Researcher: How does a binder grip a surface where a few hydrophobic side chains lie among many charged and polar ones? That is the problem at this site on a putative pterin-4-alpha-carbinolamine dehydratase.

The target is: MDFTQKKCVSCEAGGDPLPDSEVQKNLASIPNWELDGKMIHREFEFQDFKDAMIFVNKVADLAESEGHHPDITIHWNKVRLDLWTHSMNGLSENDFIIASKIGKI

The starting nanobody is: QVQLVESGGGSVQPGESLRLSCQASGRAVSRLSVAWYRQAPGKQRELVARIFNRGLKVYGDSAWGRFTISRDNTRNTVYLQMTSLNVEDTAVYYCNGRVRRSKYSFGLEEYWGRGTQVTVSS

The two are predicted to dock like this:
Amino acid sequence: MDFTQKKCVSCEAGGDPLPDSEVQKNLASIPNWELDGKMIHREFEFQDFKDAMIFVNKVADLAESEGHHPDITIHWNKVRLDLWTHSMNGLSENDFIIASKIGKI
Amino acid sequence: QVQLVESGGGSVQPGESLRLSCQASGRAVSRLSVAWYRQAPGKQRELVARIFNRGLKVYGDSAWGRFTISRDNTRNTVYLQMTSLNVEDTAVYYCNGRVRRSKYSFGLEEYWGRGTQVTVSS
Repeated sequence: MDFTQKKCVSCEAGGDPLPDSEVQKNLASIPNWELDGKMIHREFEFQDFKDAMIFVNKVADLAESEGHHPDITIHWNKVRLDLWTHSMNGLSENDFIIASKIGKI
Repeated sequence: QVQLVESGGGSVQPGESLRLSCQASGRAVSRLSVAWYRQAPGKQRELVARIFNRGLKVYGDSAWGRFTISRDNTRNTVYLQMTSLNVEDTAVYYCNGRVRRSKYSFGLEEYWGRGTQVTVSS
């Protein structure tokens, strides 16, 4: 599945997170992301703080346009992104959509 | 600190199978994200397979359909079962482990084994 062609949908009503079989299938599309507990995450390293912040702002623009947002942690030239769907207490298709589009930034 | 020790490499003929083992110490393998990588001469190291601490798996393009990663928590060991081997599978195979640092440190801690040679030749 090419998630970069999909658009996030609202998960405000909640529901069940993706089952493990779907998570495993979807992880094949984002091999640079780590699975840990009920979230996926990825770290990025840049030349300096300015470059890290440029990336963070591009992530912010993407997240706003899709209505689905990662947790963002910034340490100088390093950025960690954590994705999960709180209303579903786990992973949703949105998390994989955002992760895939982040990989195109 | 985590130590990873590979074993099970060797020389085989095309079409044969091998099982690689990665024994971990210092932390339970169930709390690690463990992967096999390989590096052929003159090539970049590439992901072969990863098993996440939750037990889910991902396979690299070269391994898909032929190799299986598995974990034995009682032996604290991750295995790579390789079948239908061909000459292109000749490489040093490395065990890699990742664990999230404590909440007071940024990033994933990454550990590498010393590697085990796999040679496929007729």

Modeller: It has to cover the greasy parts while finding partners for any polar groups it buries. All structures and binding outcomes here are computed, and none is an experimental measurement. Numbering is sequential along each chain, with no antibody scheme.

Researcher: Each edit is made on the nanobody, in the best design so far. Take F52L/F106Y, in the binding loops CDR2 and CDR3. What do these phenylalanines touch, and what is the predicted effect?

Modeller: The starting design has no reliable pose, so its contacts are unknown. Decline. One ring is lost and another gains a hydroxyl, but this variant can't separate their effects.

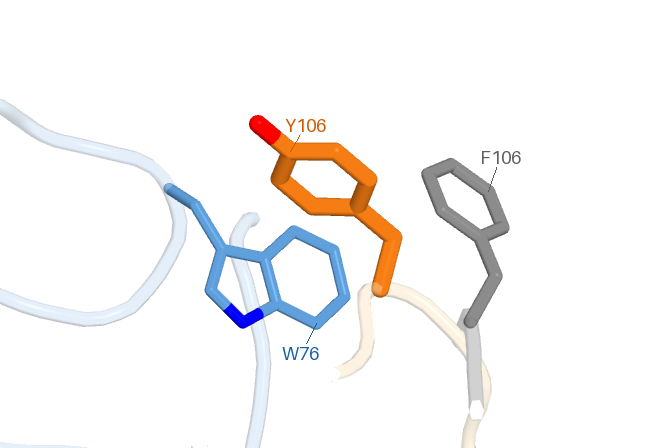
F106Y near target W76, with the old binder laid onto the new pose, the old side chain gray, the new one orange and target residues blue. In every panel, a dashed line is a polar contact in that particular model; only those that persist from model to model count as bonds in the text.

Researcher: L56F puts a ring in place of a CDR2 leucine. Is predicted binding better, or not?

Modeller: It's worse. The binder's placement stays uncertain, so no contact explains why.

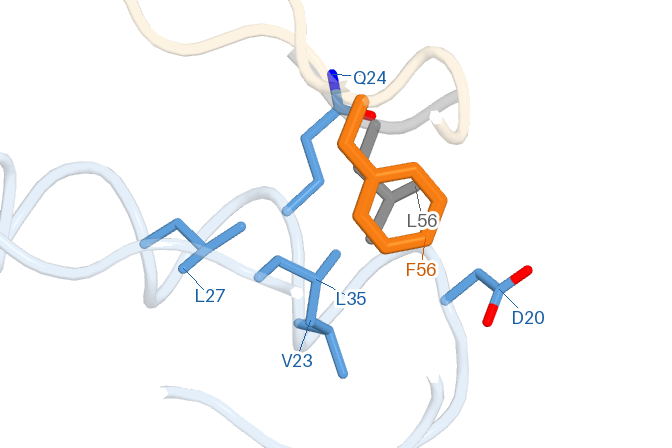
L56F with target D20, V23, Q24, L27 and L35.

Researcher: Categorise R54L, which makes a charged CDR2 position hydrophobic: affinity-enhancing, reducing or neutral?

Modeller: Affinity-reducing, as modelled. Neither version docks clearly enough to show whether the charge matters.

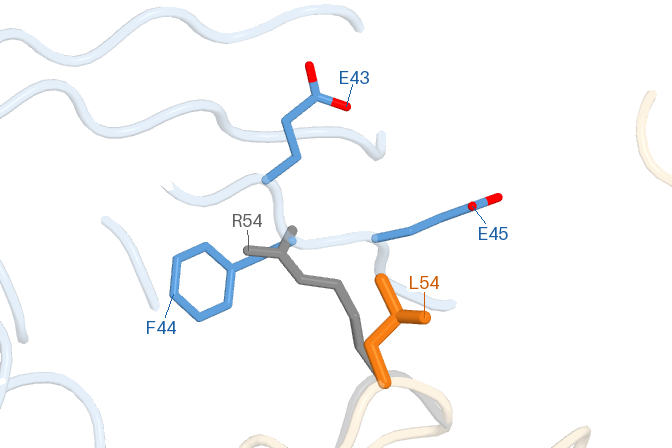
R54L near target E43, F44 and E45, with the old binder overlaid on the new pose.

Researcher: Does F106L give better predicted affinity than the best design so far?

Modeller: No, poorer. Leucine stays hydrophobic but lacks the flat ring, which may matter, though the pose is unresolved.

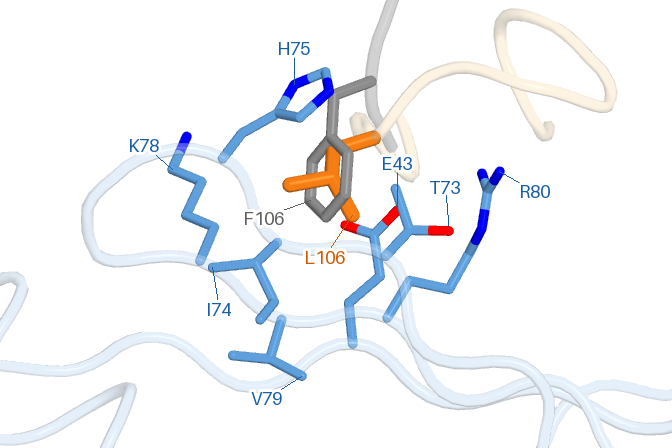
F106L with target E43, T73, I74, H75, K78, V79 and R80.

Researcher: F106W enlarges that ring instead. A verdict on its computed effect on binding?

Modeller: None. It fares about the same, with the pose still unsettled. The larger ring seems tolerated, but it isn't kept.

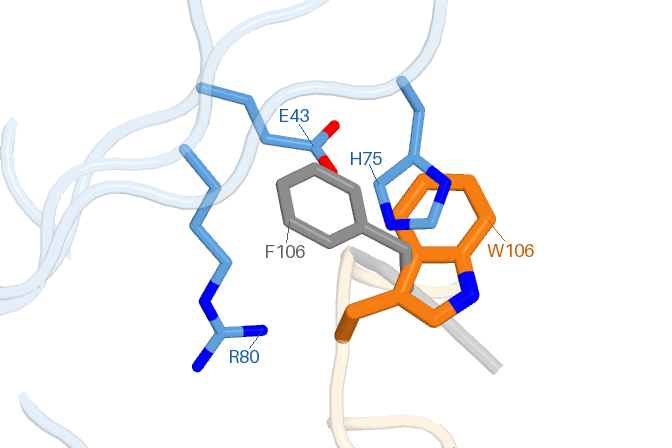
F106W near target E43, H75 and R80, with the old binder overlaid on the new pose.

Researcher: Is binding expected to be better after L108F, further along CDR3?

Modeller: Not better; roughly unchanged. The extra bulk brings no dependable placement, and leucine stays.

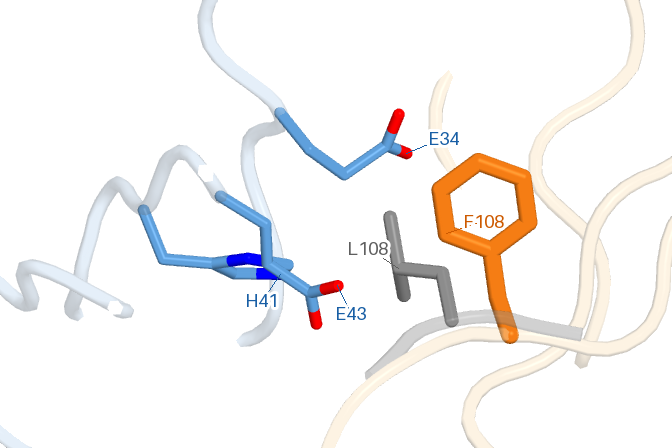
L108F with target E34, H41 and E43.

Researcher: How would you categorise F106Y on its own?

Modeller: Affinity-reducing, in the prediction. Since tryptophan is tolerated, size alone is an unlikely cause. The hydroxyl may be costly to bury, but there is no trustworthy pose to check.

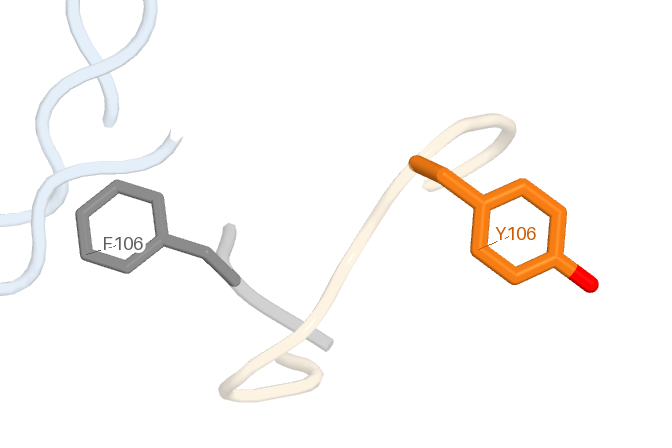
F106Y, with the old binder overlaid on the new pose and no target residue close enough to draw.

Researcher: Does R50Y, trading a CDR2 charge for a ring, improve modelled affinity?

Modeller: No, affinity is poorer. With the interface undefined, the cause is unclear.

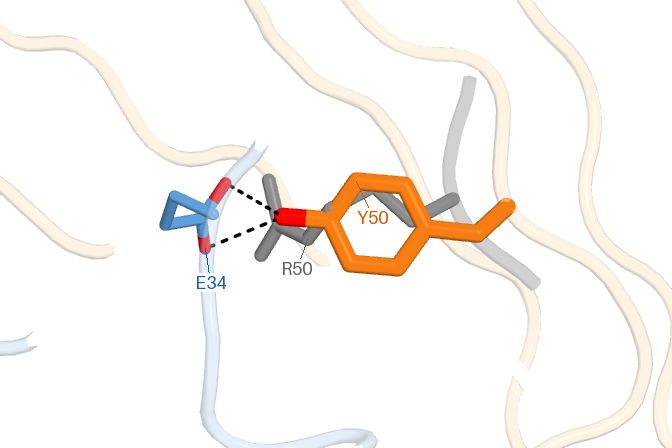
R50Y with target E34.

Researcher: S33E/F52Y/F106I adds a charge to CDR1, adds a hydroxyl to CDR2 and removes a ring from CDR3. The predicted consequence?

Modeller: Decline, again without a settled pose. That fits a preference for a ring at 106, but any of these edits could be responsible.

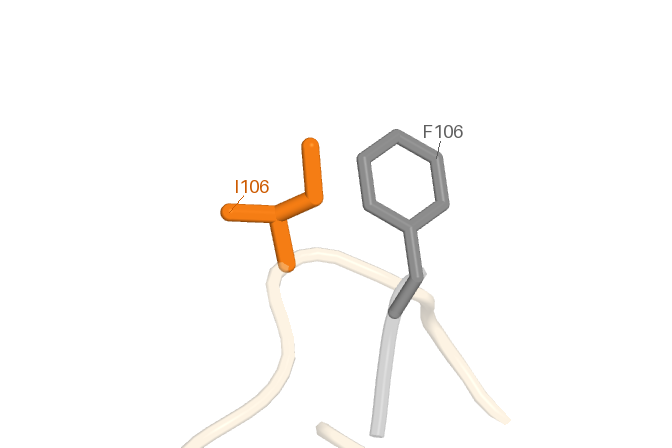
F106I, with the old binder overlaid on the new pose and no target residue close enough to draw.

Researcher: Is computed binding better after R54Y/G107V?

Modeller: It's worse. The variant loses a charge and a flexible glycine together, and its placement is too uncertain to blame either.

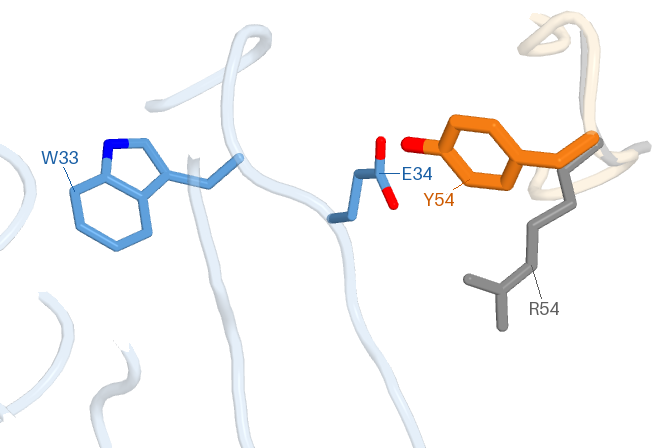
R54Y near target W33 and E34, with the old binder overlaid on the new pose.

Researcher: Which category fits L56F/F106Y/L108A?

Modeller: Affinity-reducing, as computed, with no reliable contacts. L56F and F106Y each fare worse alone, so this says little about shortening L108. The starting sequence remains the best design so far.

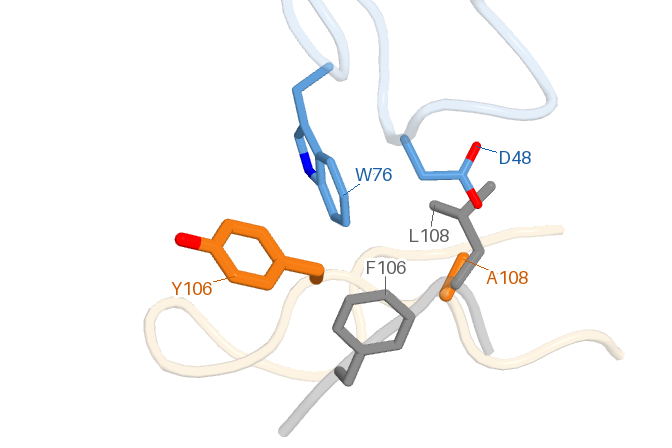
F106Y and L108A with target D48 and W76, the old binder overlaid on the new pose.

Researcher: V58I/G107Y lengthens a CDR2 side chain and puts a ring on CDR3. Does it give better predicted affinity?

Modeller: Yes, better affinity, and both edits carry forward. A defined pose appears, with binder I58 resting against target L27, A28 and P31, while binder Y107 only grazes target E43. Isoleucine's extra carbon plausibly helps cover that hydrophobic patch, and replacing glycine may restrain CDR3. Neither edit can take the credit alone.

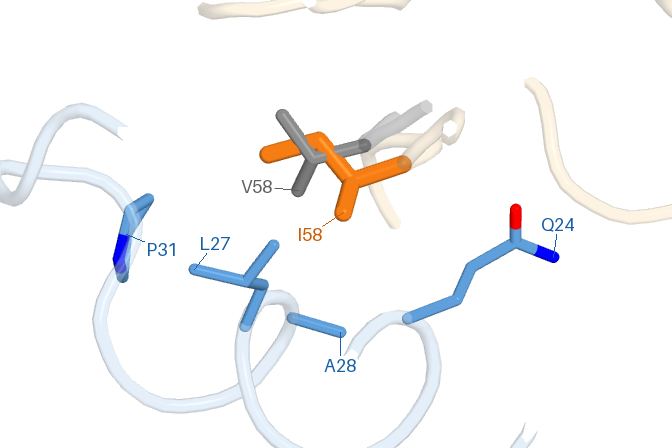
V58I with target Q24, L27, A28 and P31.

Researcher: Binder K57 makes a backbone hydrogen bond to target Q24. What does K57P do to modelled binding?

Modeller: Decline. The pose becomes uncertain again, and lysine stays. Proline restricts the backbone, which may not suit the loop in this particular sequence.

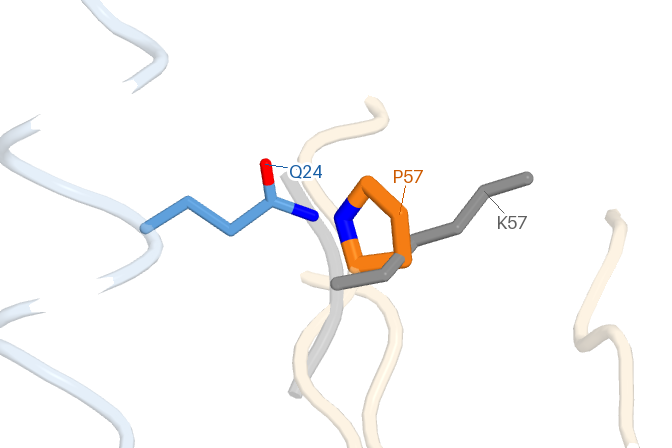
K57P with target Q24.

Researcher: Binder N53 just brushes target L35 and D36. Is predicted binding better after N53R?

Modeller: Better, yes, and it is kept. R53 forms a salt bridge with target D36, so the likely reason is a long, positive side chain reaching the carboxylate. Elsewhere, binder Y107 gains a hydrogen bond to target H75, while binder R100 loses one to target H41.

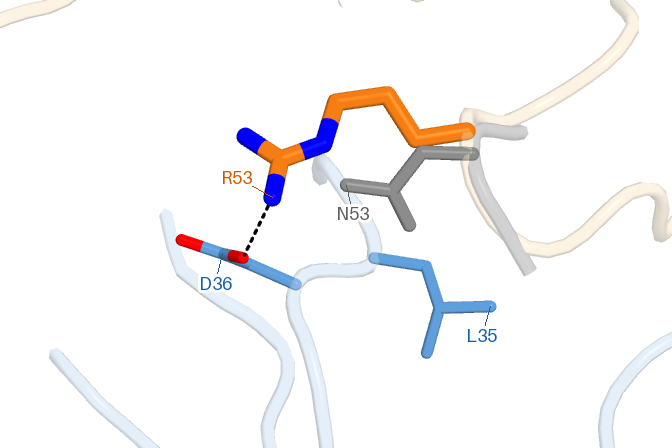
N53R with target L35 and D36.

Researcher: Binder V99, in CDR3, has no consistent contact with the target. Categorise V99A.

Modeller: Affinity-enhancing, as predicted, so it joins the best design so far. Alanine makes no lasting contact either. It might let the loop settle differently, but the contacts don't explain the gain.

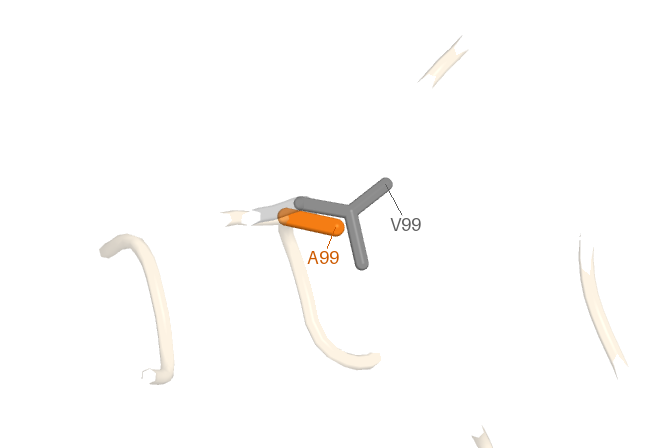
V99A, with no target residue close enough to draw.

Researcher: Take L32M/R54S/K57P. What do the old residues touch, and does the variant have better affinity?

Modeller: Binder L32, in CDR1, has no regular target partner. Binder R54 forms a salt bridge with target D20, lies against L35 and G37, and hydrogen-bonds to the G37 backbone. Binder K57 has its backbone bond to target Q24. And yes, predicted affinity is better, so all three edits are kept.

Neither M32 nor S54 holds a contact with the target. P57 keeps the bond to Q24, presumably through its carbonyl, since proline has no amide hydrogen. Binder L47 now meets target P31, while binder L56 loses target V23 and binder I58 loses target A28. These shifts don't readily explain the gain. Because K57P fares worse alone, its companions may either accommodate it or outweigh its cost.

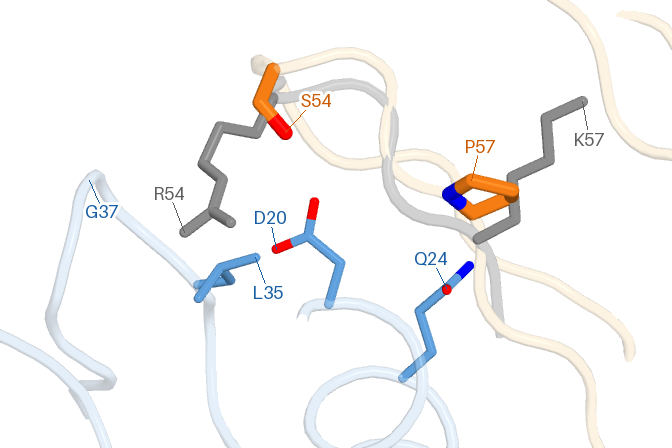
R54S and K57P with target D20, Q24, L35 and G37.

Researcher: Which design is best overall?

Modeller: The one carrying L32M/N53R/R54S/K57P/V58I/V99A/G107Y: QVQLVESGGGSVQPGESLRLSCQASGRAVSRMSVAWYRQAPGKQRELVARIFRSGLPIYGDSAWGRFTISRDNTRNTVYLQMTSLNVEDTAVYYCNGRARRSKYSFYLEEYWGRGTQVTVSS

It is predicted to bind far better than the start, with a confidently modelled interface.

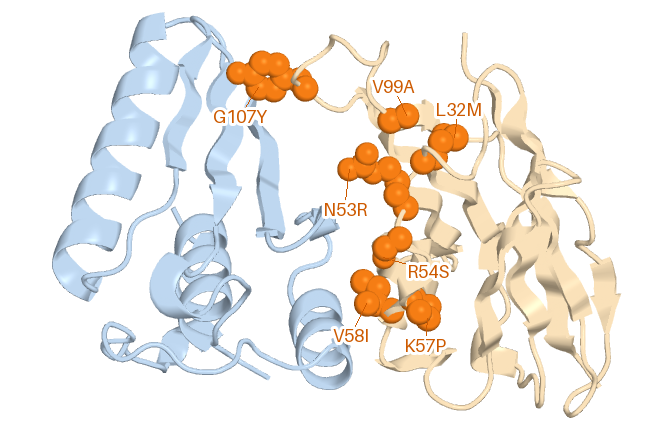
The whole final complex, with the target pale blue, the binder pale orange and side chains that differ from the start as orange spheres.

Researcher: So what does this target want from a binder?

Modeller: The predictions favor hydrophobic side chains along the target's helix and its surroundings. Binder F52 covers target L27, E34 and L35, and binder L56 lies against target D20 and Q24. Binder I58 meets target Q24 and L27, and framework L47 reaches target P31.

They also favor positive or polar partners for the acidic strand. Binder R53 pairs with target D36. Target E34 takes a hydrogen bond from binder S33 and a salt bridge from binder R98, which also bonds to the backbone of target P31.

Across the strands, they favor rings and a leucine from CDR3. Binder F106 lies on target T73, H75 and R80. Binder Y107 sits among target E43, H75, K78 and R80, hydrogen-bonding to H75 and the K78 backbone. Binder L108 covers target E34, H41 and E43. Backbone hydrogen bonds link binder positions 57, 106 and 108 to target Q24, R80 and E43, respectively.

They disfavor leucine or tyrosine at binder position 106, along with L56F, R50Y and R54L, though those comparisons lack a reliable pose. Extra bulk from F106W or L108F brings no clear benefit, and proline at 57 is favored only in company with L32M and R54S.